A protein surface that mixes exposed backbone, small polar side chains, positive charges and a few greasy spots poses an awkward chemical problem. A binder has to cover the nonpolar parts while replacing the hydrogen bonds that the polar parts would otherwise make with water. Here that surface belongs to a DUF2778 domain-containing protein from Burkholderiales, and the binder is a nanobody.

Target sequence: MPWEYSQRSGQLRFNGENVATAYSGTGAGRNNPDMEAHSNVGPIPRGQYRIGFARDTATYGPHVMSLAPVGNTGRGRTAFLVHGDNTRHDAPQGCIILPRNARNSMSSSHDTTLNVVE

Starting nanobody: QVKLEESGGGSVQAGGSLRLSCAASGHLPSNYAMGWFRQVPGKEREGVARISRSDGFTWYADSVRDRFTISQDNAKNTVYLQMNSLKLEDTAIYYCTLEYYEDPDSPELHIVWGQGTQVTVSS

Backbone model:
């Protein structure tokens, strides 16, 4: 089983097991599947993504992975990331906000597939 | 822009060893990851090993852990896959890959694939 992220619950799972609670989106769009098409507000859209290698960034902090949409995923939105929280506790660009230990688990797994579900 | 040249595939008996090489050339960013995928006929392509150029982070599929070793020569932009204790189930087409971001803050992941090289393990 690949990685699975629920937009509504924020739950990240691997092989059916809960790994961490995350979030995506901001305001009324935070963890709200009904707003996945709303740029700058909604969560990462449903679909399949490839998980990139981790790197340290100036803008988003340490140990960040990009999520590359597979097929007709993302609703025309691109540039999704998995990164740590910020002082505003929001993710308006639809990135998945995930604590460091879970980001370590994701980057060190052999499964680069992430399925985003409702 | 980025080109990958693979070598080292071939046939070997079970228990034997092979060493794959993949050299990257062209316009390379300062940071990238290289690695290997494989595809068994009738199955989905699967990751085998990956190594990050700048921080040395390595990853291995569970099926090859402790038998395969990925290493890099940063001066030559080349990665190697040392495959020891080969099993029949290691028979596959092995693809070199290169993943990069234009810079660390760029969110888009770019992936380049090699042409693939056949590895055949026989009993």
């Amino acid at each position: 089983m690949p990685w699975e992220y629920s937009q509504r619950s924020g739950q990240l799972r691997f092989n059916g097991e809960n790994v961490a609670t995350a979030y995506s989106g901001t305001g009324a769009g935070r963890n709200n599947p009904d707003m996945e098409a709303h740029s700058n507000v909604g969560p990462i859209p449903r679909g399949q993504y490839r998980i990139g290698f981790a790197r340290d960034t100036a803008t988003y902090g340490p140990h960040v992975m990009s999520l590359a949409p597979v097929g007709n995923t993302g609703r025309g939105r691109t540039a999704f990331l998995v990164h740590g929280d910020n002082t505003r506790h929001d993710a308006p660009q639809g990135c998945i906000i995930l604590p460091r230990n879970a980001r370590n688990s994701m980057s060190s797994s052999h499964d680069t597939t992430l399925n985003v579900v409702e | 822009q980025v080109k990958l040249e693979e070598s080292g595939g071939g046939s070997v008996q079970a228990g034997g060893s092979l060493r794959l090489s993949c050299a990257a050339s062209g316009h390379l960013p300062s940071n990238y990851a290289m690695g290997w995928f494989r595809q068994v006929p009738g199955k989905e392509r699967e990751g085998v090993a990956r190594i990050s150029r700048s921080d040395g982070f390595t990853w291995y599929a569970d099926s090859v852990r402790d038998r395969f070793t990925i290493s890099q020569d940063n001066a030559k932009n080349t990665v190697y896959l040392q495959m020891n204790s080969l099993k029949l189930e290691d028979t596959a087409i092995y693809y070199c890959t290169l993943e990069y971001y234009e810079d660390p803050d760029s969110p888009e992941l770019h992936i380049v694939w090699g042409q693939g090289t056949q590895v055949t393990v026989s009993s």

All structures and binding outcomes below are computed predictions, with no affinity measurements behind them. Numbering runs sequentially along each chain, without an antibody scheme.

At the start, the nanobody's CDR3 loop lies along target residues Phe53 to Thr59 and Ser66. CDR1 meets Phe53 too, while CDR2 rests against target Ser107, Ser108 and His110. Each variant is built on the best design so far, called the parent, and compared with it.

## Y101S in CDR3

If Y101S is engineered into this binder, the target is predicted to find it a looser partner. Binder Tyr101 lies against target Phe53, Arg55 and Ser66, hydrogen bonding to Arg55 and to the backbone of the other two. The serine variant has no reliable pose. Serine keeps a hydroxyl, but probably lacks the reach and ring surface to serve this pocket.

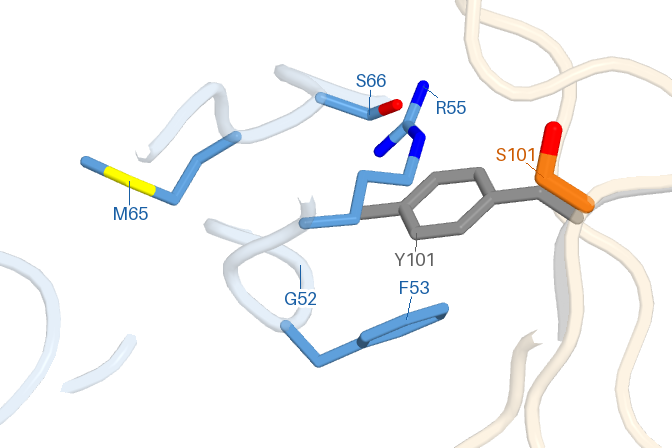
Y101S near target Phe53, Arg55 and Ser66, with the old side chain gray, the new one orange and target residues blue. Dashes in these pictures mark polar contacts in a single prediction; only those that persist from model to model count as bonds in the text.

## N31D/A33V/P104Y in CDR1 and CDR3

In terms of predicted binding, N31D/A33V/P104Y is a long step backward from the parent. Binder Asn31 and Ala33 normally touch target Phe53, and the backbone of binder Pro104 hydrogen bonds to target Arg55. The variant adds a charge, a branch and a large ring at once, and its placement becomes uncertain. No single swap can be blamed.

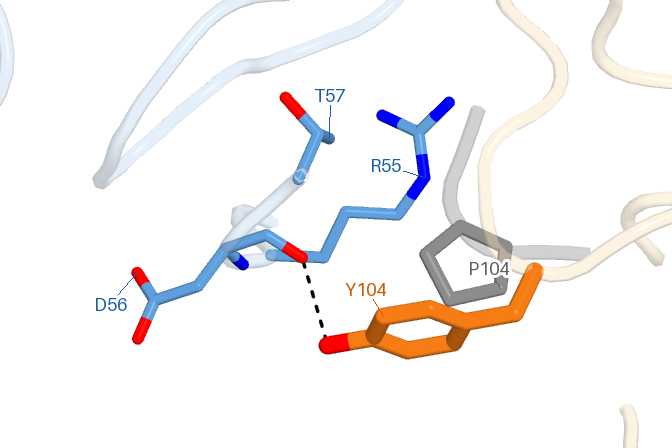
The P104Y swap beside target Arg55, Asp56 and Thr57.

## S106G in CDR3

Grafting S106G onto the parent loosens its modelled grip on the target. Binder residue 106 hydrogen bonds to target Arg55 through its backbone, and glycine keeps that bond, so the contacts do not explain the loss. Glycine's extra flexibility may make the loop costlier to hold in shape.

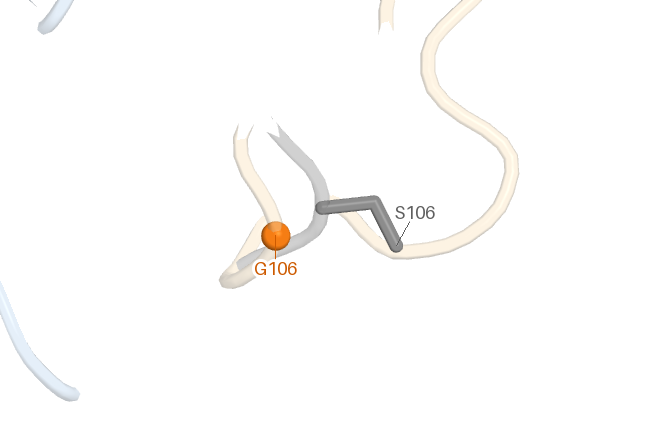
The S106G swap, with no target residue close enough to be drawn.

## A33L in CDR1

With A33L in place, predicted binding rises. Both alanine and leucine at binder position 33 contact target Phe53, and a side chain larger than a methyl plausibly fills the space beside that ring better. The gain comes even though binder Phe57 loses touch with target Ser108. This variant becomes the parent.

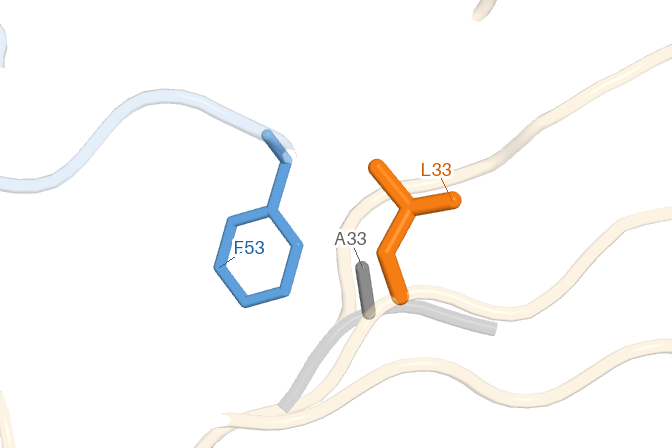
The A33L swap next to target Phe53.

## D105Y in CDR3

Next to the parent, the D105Y variant is predicted to bind much worse. Binder Asp105 nestles against target Ala58 and Thr59, hydrogen bonding to their backbone and to the Thr59 side chain. A compact carboxylate is well suited to gathering such closely spaced donors. Tyrosine probably cannot fit or bond in the same way, and no dependable pose emerges.

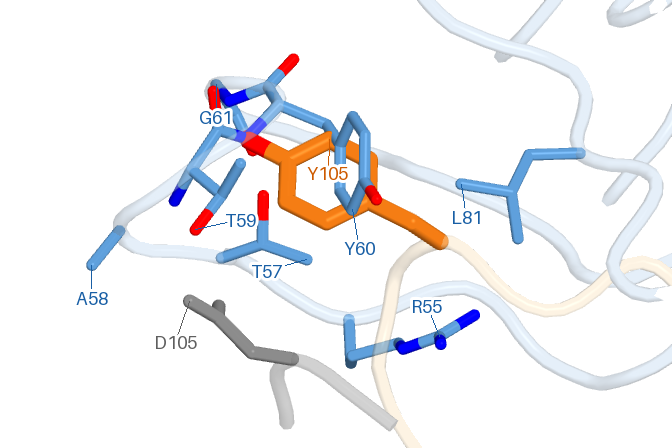
D105Y laid onto the earlier design's pose, near target Thr57, Ala58, Thr59 and Tyr60.

## L33I in CDR1

Should the binder carry L33I, its predicted affinity will hold about steady. Isoleucine sits against target Phe53 as leucine does, although binder Glu99 loses its own contact with that ring. The position seems indifferent to where the side chain branches. The parent keeps Leu33.

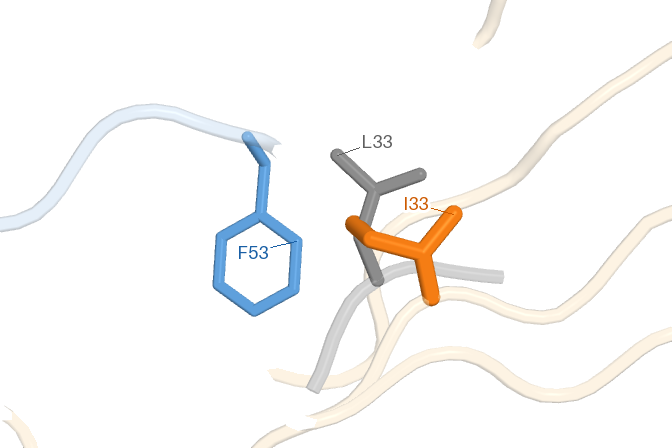
The L33I swap beside target Phe53.

## L33T in CDR1

If L33T is built in, the target is expected to find the binder an essentially unchanged partner. Threonine only grazes target Phe53, and binder Glu99 leaves that ring. Meanwhile binder Asn31 settles against Phe53 and Glu99 against target Arg50, which may compensate. Position 33 apparently need not be strictly hydrophobic, but Leu33 stays.

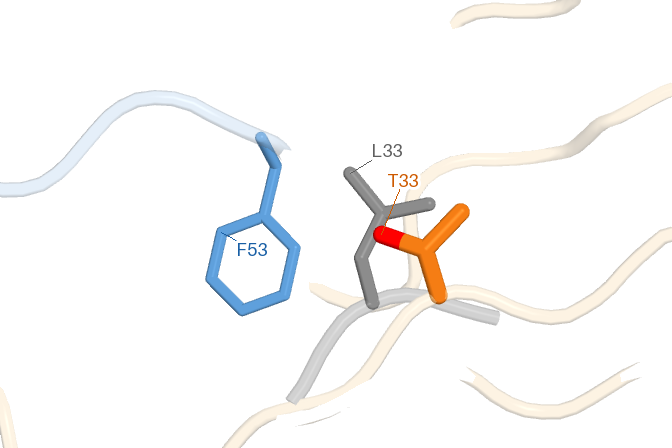
The L33T swap facing target Phe53.

## R50S/D105Y/I111T in CDR2 and CDR3

For computed binding, R50S/D105Y/I111T is a large step back from the parent. Both chains have an Arg50. The binder's, swapped here, brushes target Phe53, Ser107, Ser109 and Thr112, while the target's lies against binder Ile111. The variant also gives up the hydrogen bonds of binder Asp105 and cannot be placed with confidence. D105Y alone is already very damaging, so this says little about the other swaps.

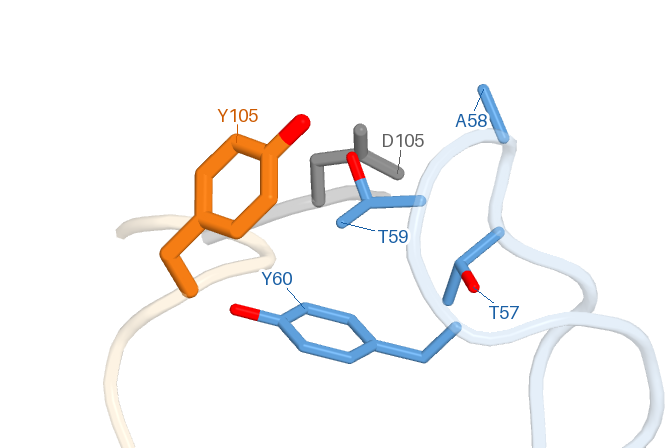
The D105Y swap of this variant laid onto the earlier design's pose, with target Thr57, Ala58, Thr59 and Tyr60.

## Y100D/D105E/S106A in CDR3

Putting Y100D/D105E/S106A into the parent greatly loosens its predicted grip. In the parent, binder Tyr100 skims target Phe53, Asp105 bonds to target Ala58 and Thr59, and the Ser106 backbone bonds to target Arg55. The variant has no trustworthy pose. Glutamate's extra carbon could push the carboxylate past its partners, but that effect cannot be separated from those of the accompanying swaps.

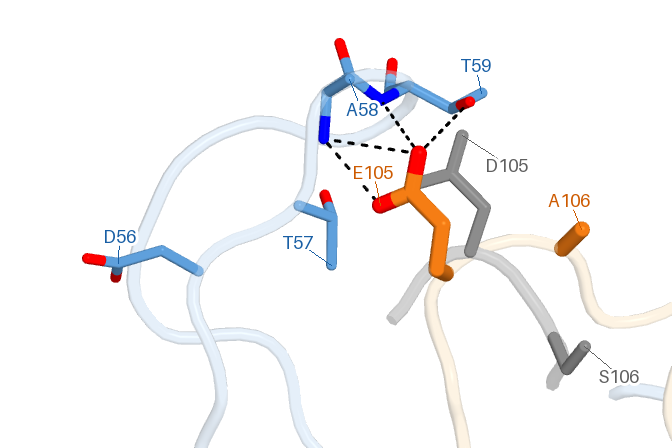
The D105E and S106A swaps near target Asp56, Thr57, Ala58 and Thr59.

## L33V/W59G/E108Y across the three loops

With L33V/W59G/E108Y, modelled binding rises. Binder Val33 maintains the contact with target Phe53. Binder Tyr108 rests on target Ala79, where the old glutamate only skirted target Ser66. At binder position 59, glycine all but gives up tryptophan's contact with target His110.

Nearby, binder Arg50 now hydrogen bonds to the backbone of target Ser107 and Ser109, and binder Phe57 regains target Ser108. Removing the bulky indole may let CDR2 settle closer, though no swap can be credited alone. All three pass into the new parent.

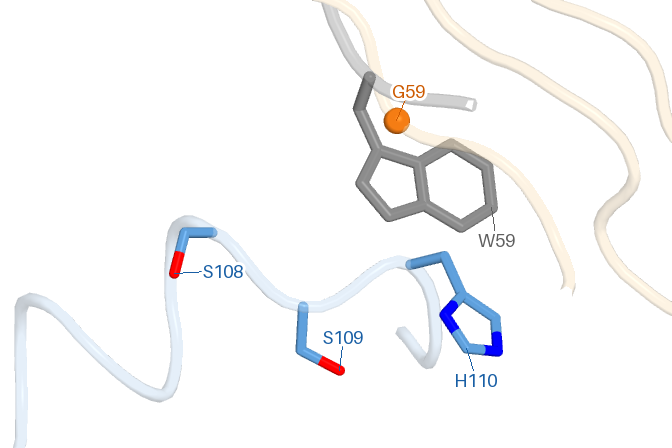
The W59G swap near target Ser108, Ser109 and His110.

## R50T in CDR2

Compared with the parent, the R50T variant is predicted to bind worse. Binder Arg50's hydrogen bonds to the backbone of target Ser107 and Ser109 vanish, and threonine finds no lasting contact. Binder Glu99 also slips off target Phe53. Arginine is long and rich in donors for backbone carbonyls, whereas threonine is probably too short to cross the gap.

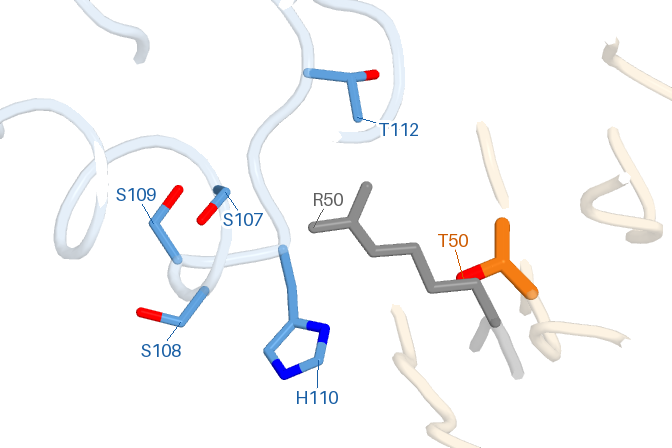
The R50T swap opposite target Ser107, Ser109, His110 and Thr112.

## Y100D in CDR3

Should the binder carry Y100D, its predicted affinity will fall sharply. Binder Tyr100 has only a glancing contact with target Phe53, yet with aspartate, which makes no stable contact, the whole pose shifts. Binder Arg50 leaves target Ser107 and Ser109 and bonds to the backbone of target Ile51, close to the like charge of target Arg50. Binder Glu99 loses target Phe53, and binder Phe37 meets target Val70.

Tyr100 may therefore support the binder's own shape, or a negative charge may be unwelcome here. This swap could also account for much of the loss with Y100D/D105E/S106A.

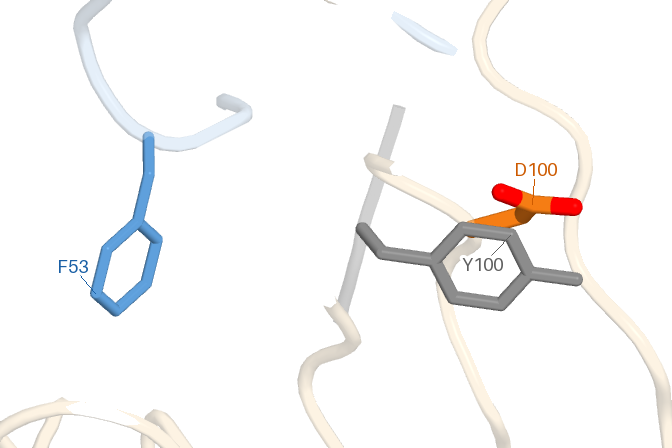
The Y100D swap near target Phe53.

## P104V in CDR3

If P104V is engineered into the binder, the target is predicted to find it a tighter partner. Binder Val104 preserves the backbone hydrogen bond to target Arg55 and adds a contact with target Thr57, a plausible match for its small branched side chain.

The effects spread further. Binder Phe37 and Arg50 come to rest on target His110, and binder Glu44 hydrogen bonds to target Gln48, while the salt bridge from binder Glu99 to target Arg50 is lost. Releasing proline's constraint may let the nanobody reseat a little. Val104 is carried forward.

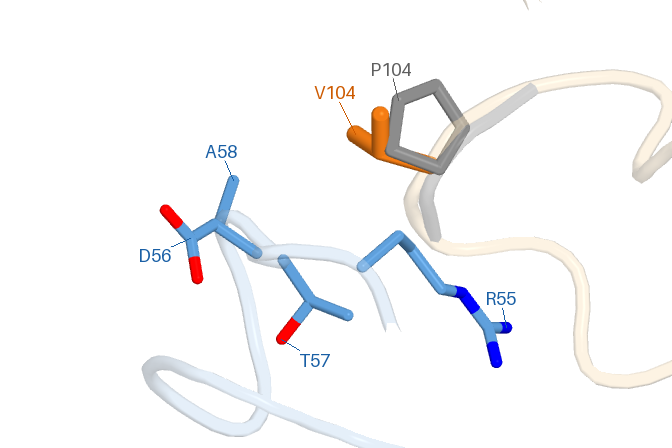
The P104V swap alongside target Arg55, Asp56, Thr57 and Ala58.

## L109W in CDR3

As far as predicted binding goes, L109W is a step backward from the parent. Binder Leu109 sits on target Gly52 and Phe53. Tryptophan spreads more widely, over target Arg50, Ile51, Gly52, Ser66 and Ala68. However, binder Val104 loses target Thr57, Pro107 loses target Leu81, and Glu44 loses its bond to target Gln48. The large ring seems to gain local contact by nudging the rest of the interface out of place.

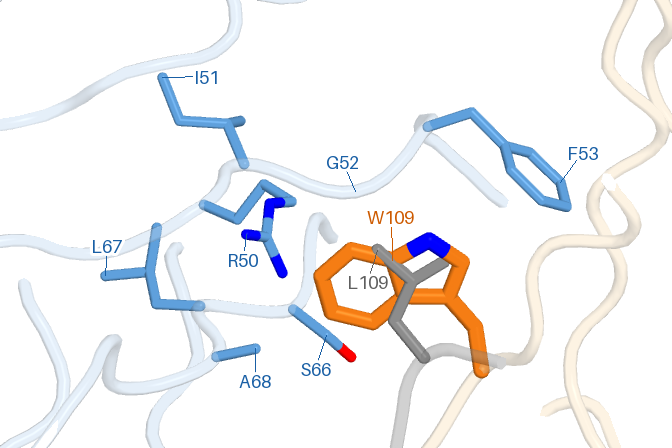
The L109W swap among target Arg50, Ile51, Gly52, Phe53, Ser66 and Ala68.

## F57L in CDR2

Grafting F57L onto the parent loosens its computed grip considerably. Binder Phe57 lies against target Ser107 and Ser108, and leucine keeps no consistent contact. Binder Phe37 and Arg50 come off target His110, and the bond from binder Glu44 to target Gln48 breaks. The Glu99 salt bridge returns and the binder's Tyr60 backbone bonds to His110, without making up the loss. Hydrophobicity alone appears insufficient at position 57.

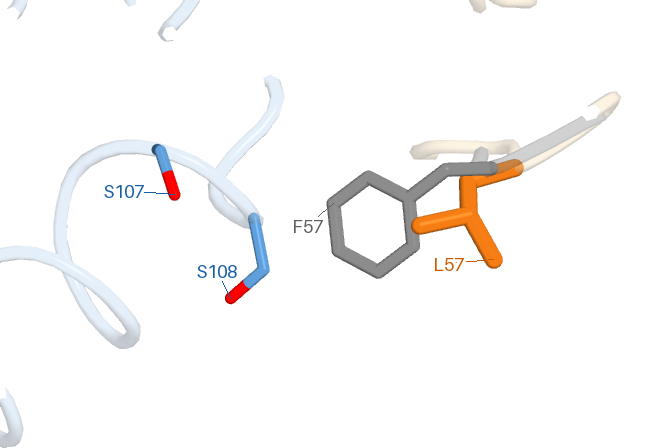
The F57L swap near target Ser107 and Ser108.

## F57R in CDR2

With F57R, binding drops in the model. Binder Arg57 just brushes target Ser108, where phenylalanine covers both Ser107 and Ser108. The same contacts with target His110 and Gln48 disappear, and the Glu99 salt bridge again returns. The loss is smaller than with leucine, perhaps because arginine's long, flat-ended side chain partly imitates a ring.

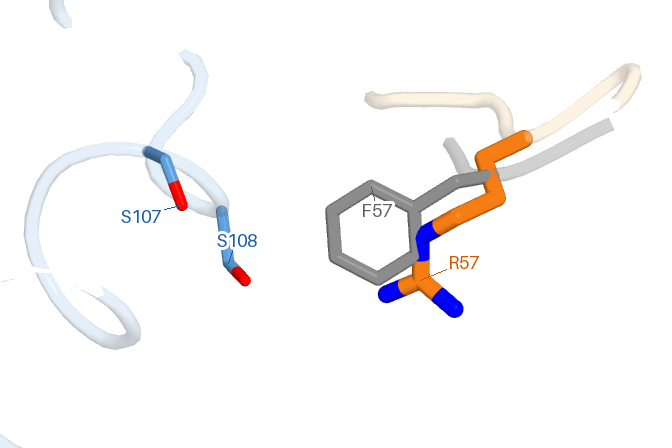
The F57R swap facing target Ser107 and Ser108.

## I111T in CDR3

Next to the parent, the I111T variant is expected to bind worse. Binder Ile111 leans on target Arg50, and threonine replaces that packing with a hydrogen bond. Binder Arg65 gains a bond to target His110 and the Glu99 salt bridge reforms, but binder Phe37 and Arg50 lose His110 and binder Glu44 loses target Gln48. The new polar contacts must compete with water, and may be worth less than the packing they displace.

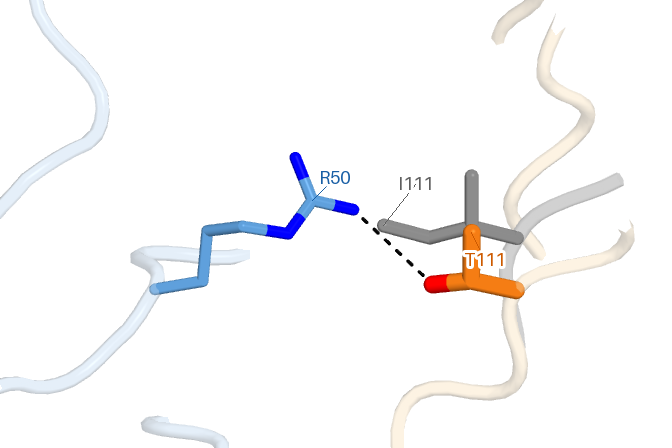
The I111T swap beside target Arg50.

## The resulting design and the target's preferences

The best design overall is the variant that introduces P104V, which differs from the start by A33V/W59G/P104V/E108Y. It has a confidently modelled interface and is predicted to bind far better than the starting nanobody.

Final sequence: QVKLEESGGGSVQAGGSLRLSCAASGHLPSNYVMGWFRQVPGKEREGVARISRSDGFTGYADSVRDRFTISQDNAKNTVYLQMNSLKLEDTAIYYCTLEYYEDVDSPYLHIVWGQGTQVTVSS

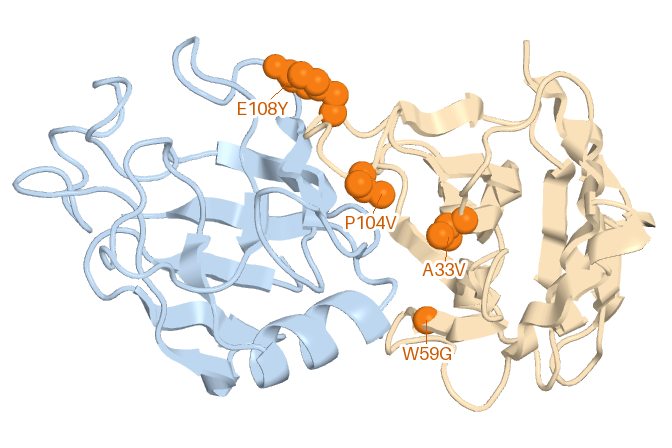
The whole final complex, with the target pale blue, the binder pale orange and side chains that differ from the start as orange spheres.

The predictions favor a CDR3 that follows the target's backbone closely. Binder Tyr101 supplies a ring and hydroxyl for target Phe53, Arg55 and Ser66, and Asp105 supplies a short carboxylate for target Ala58 and Thr59. Valine suits position 104, beside target Thr57, and medium-sized nonpolar side chains suit 109 and 111. Tyr100 and Ser106 are worth keeping although their side chains contact little.

Along target Ser107 to His110, the models prefer an aromatic ring at binder position 57 and arginine's reach at 50. Position 33, facing target Phe53, is more forgiving: leucine, isoleucine and threonine fare about equally. Gly59 and Tyr108 are supported only as a package with Val33.

The predictions argue against large rings at binder positions 105 and 109, aspartate at 100, glycine at 106 and trimming the side chains at 50, 57 or 101. They also caution against chasing a lone salt bridge or hydrogen bond, since several variants gain one, lose packing on target His110 and are predicted to bind worse.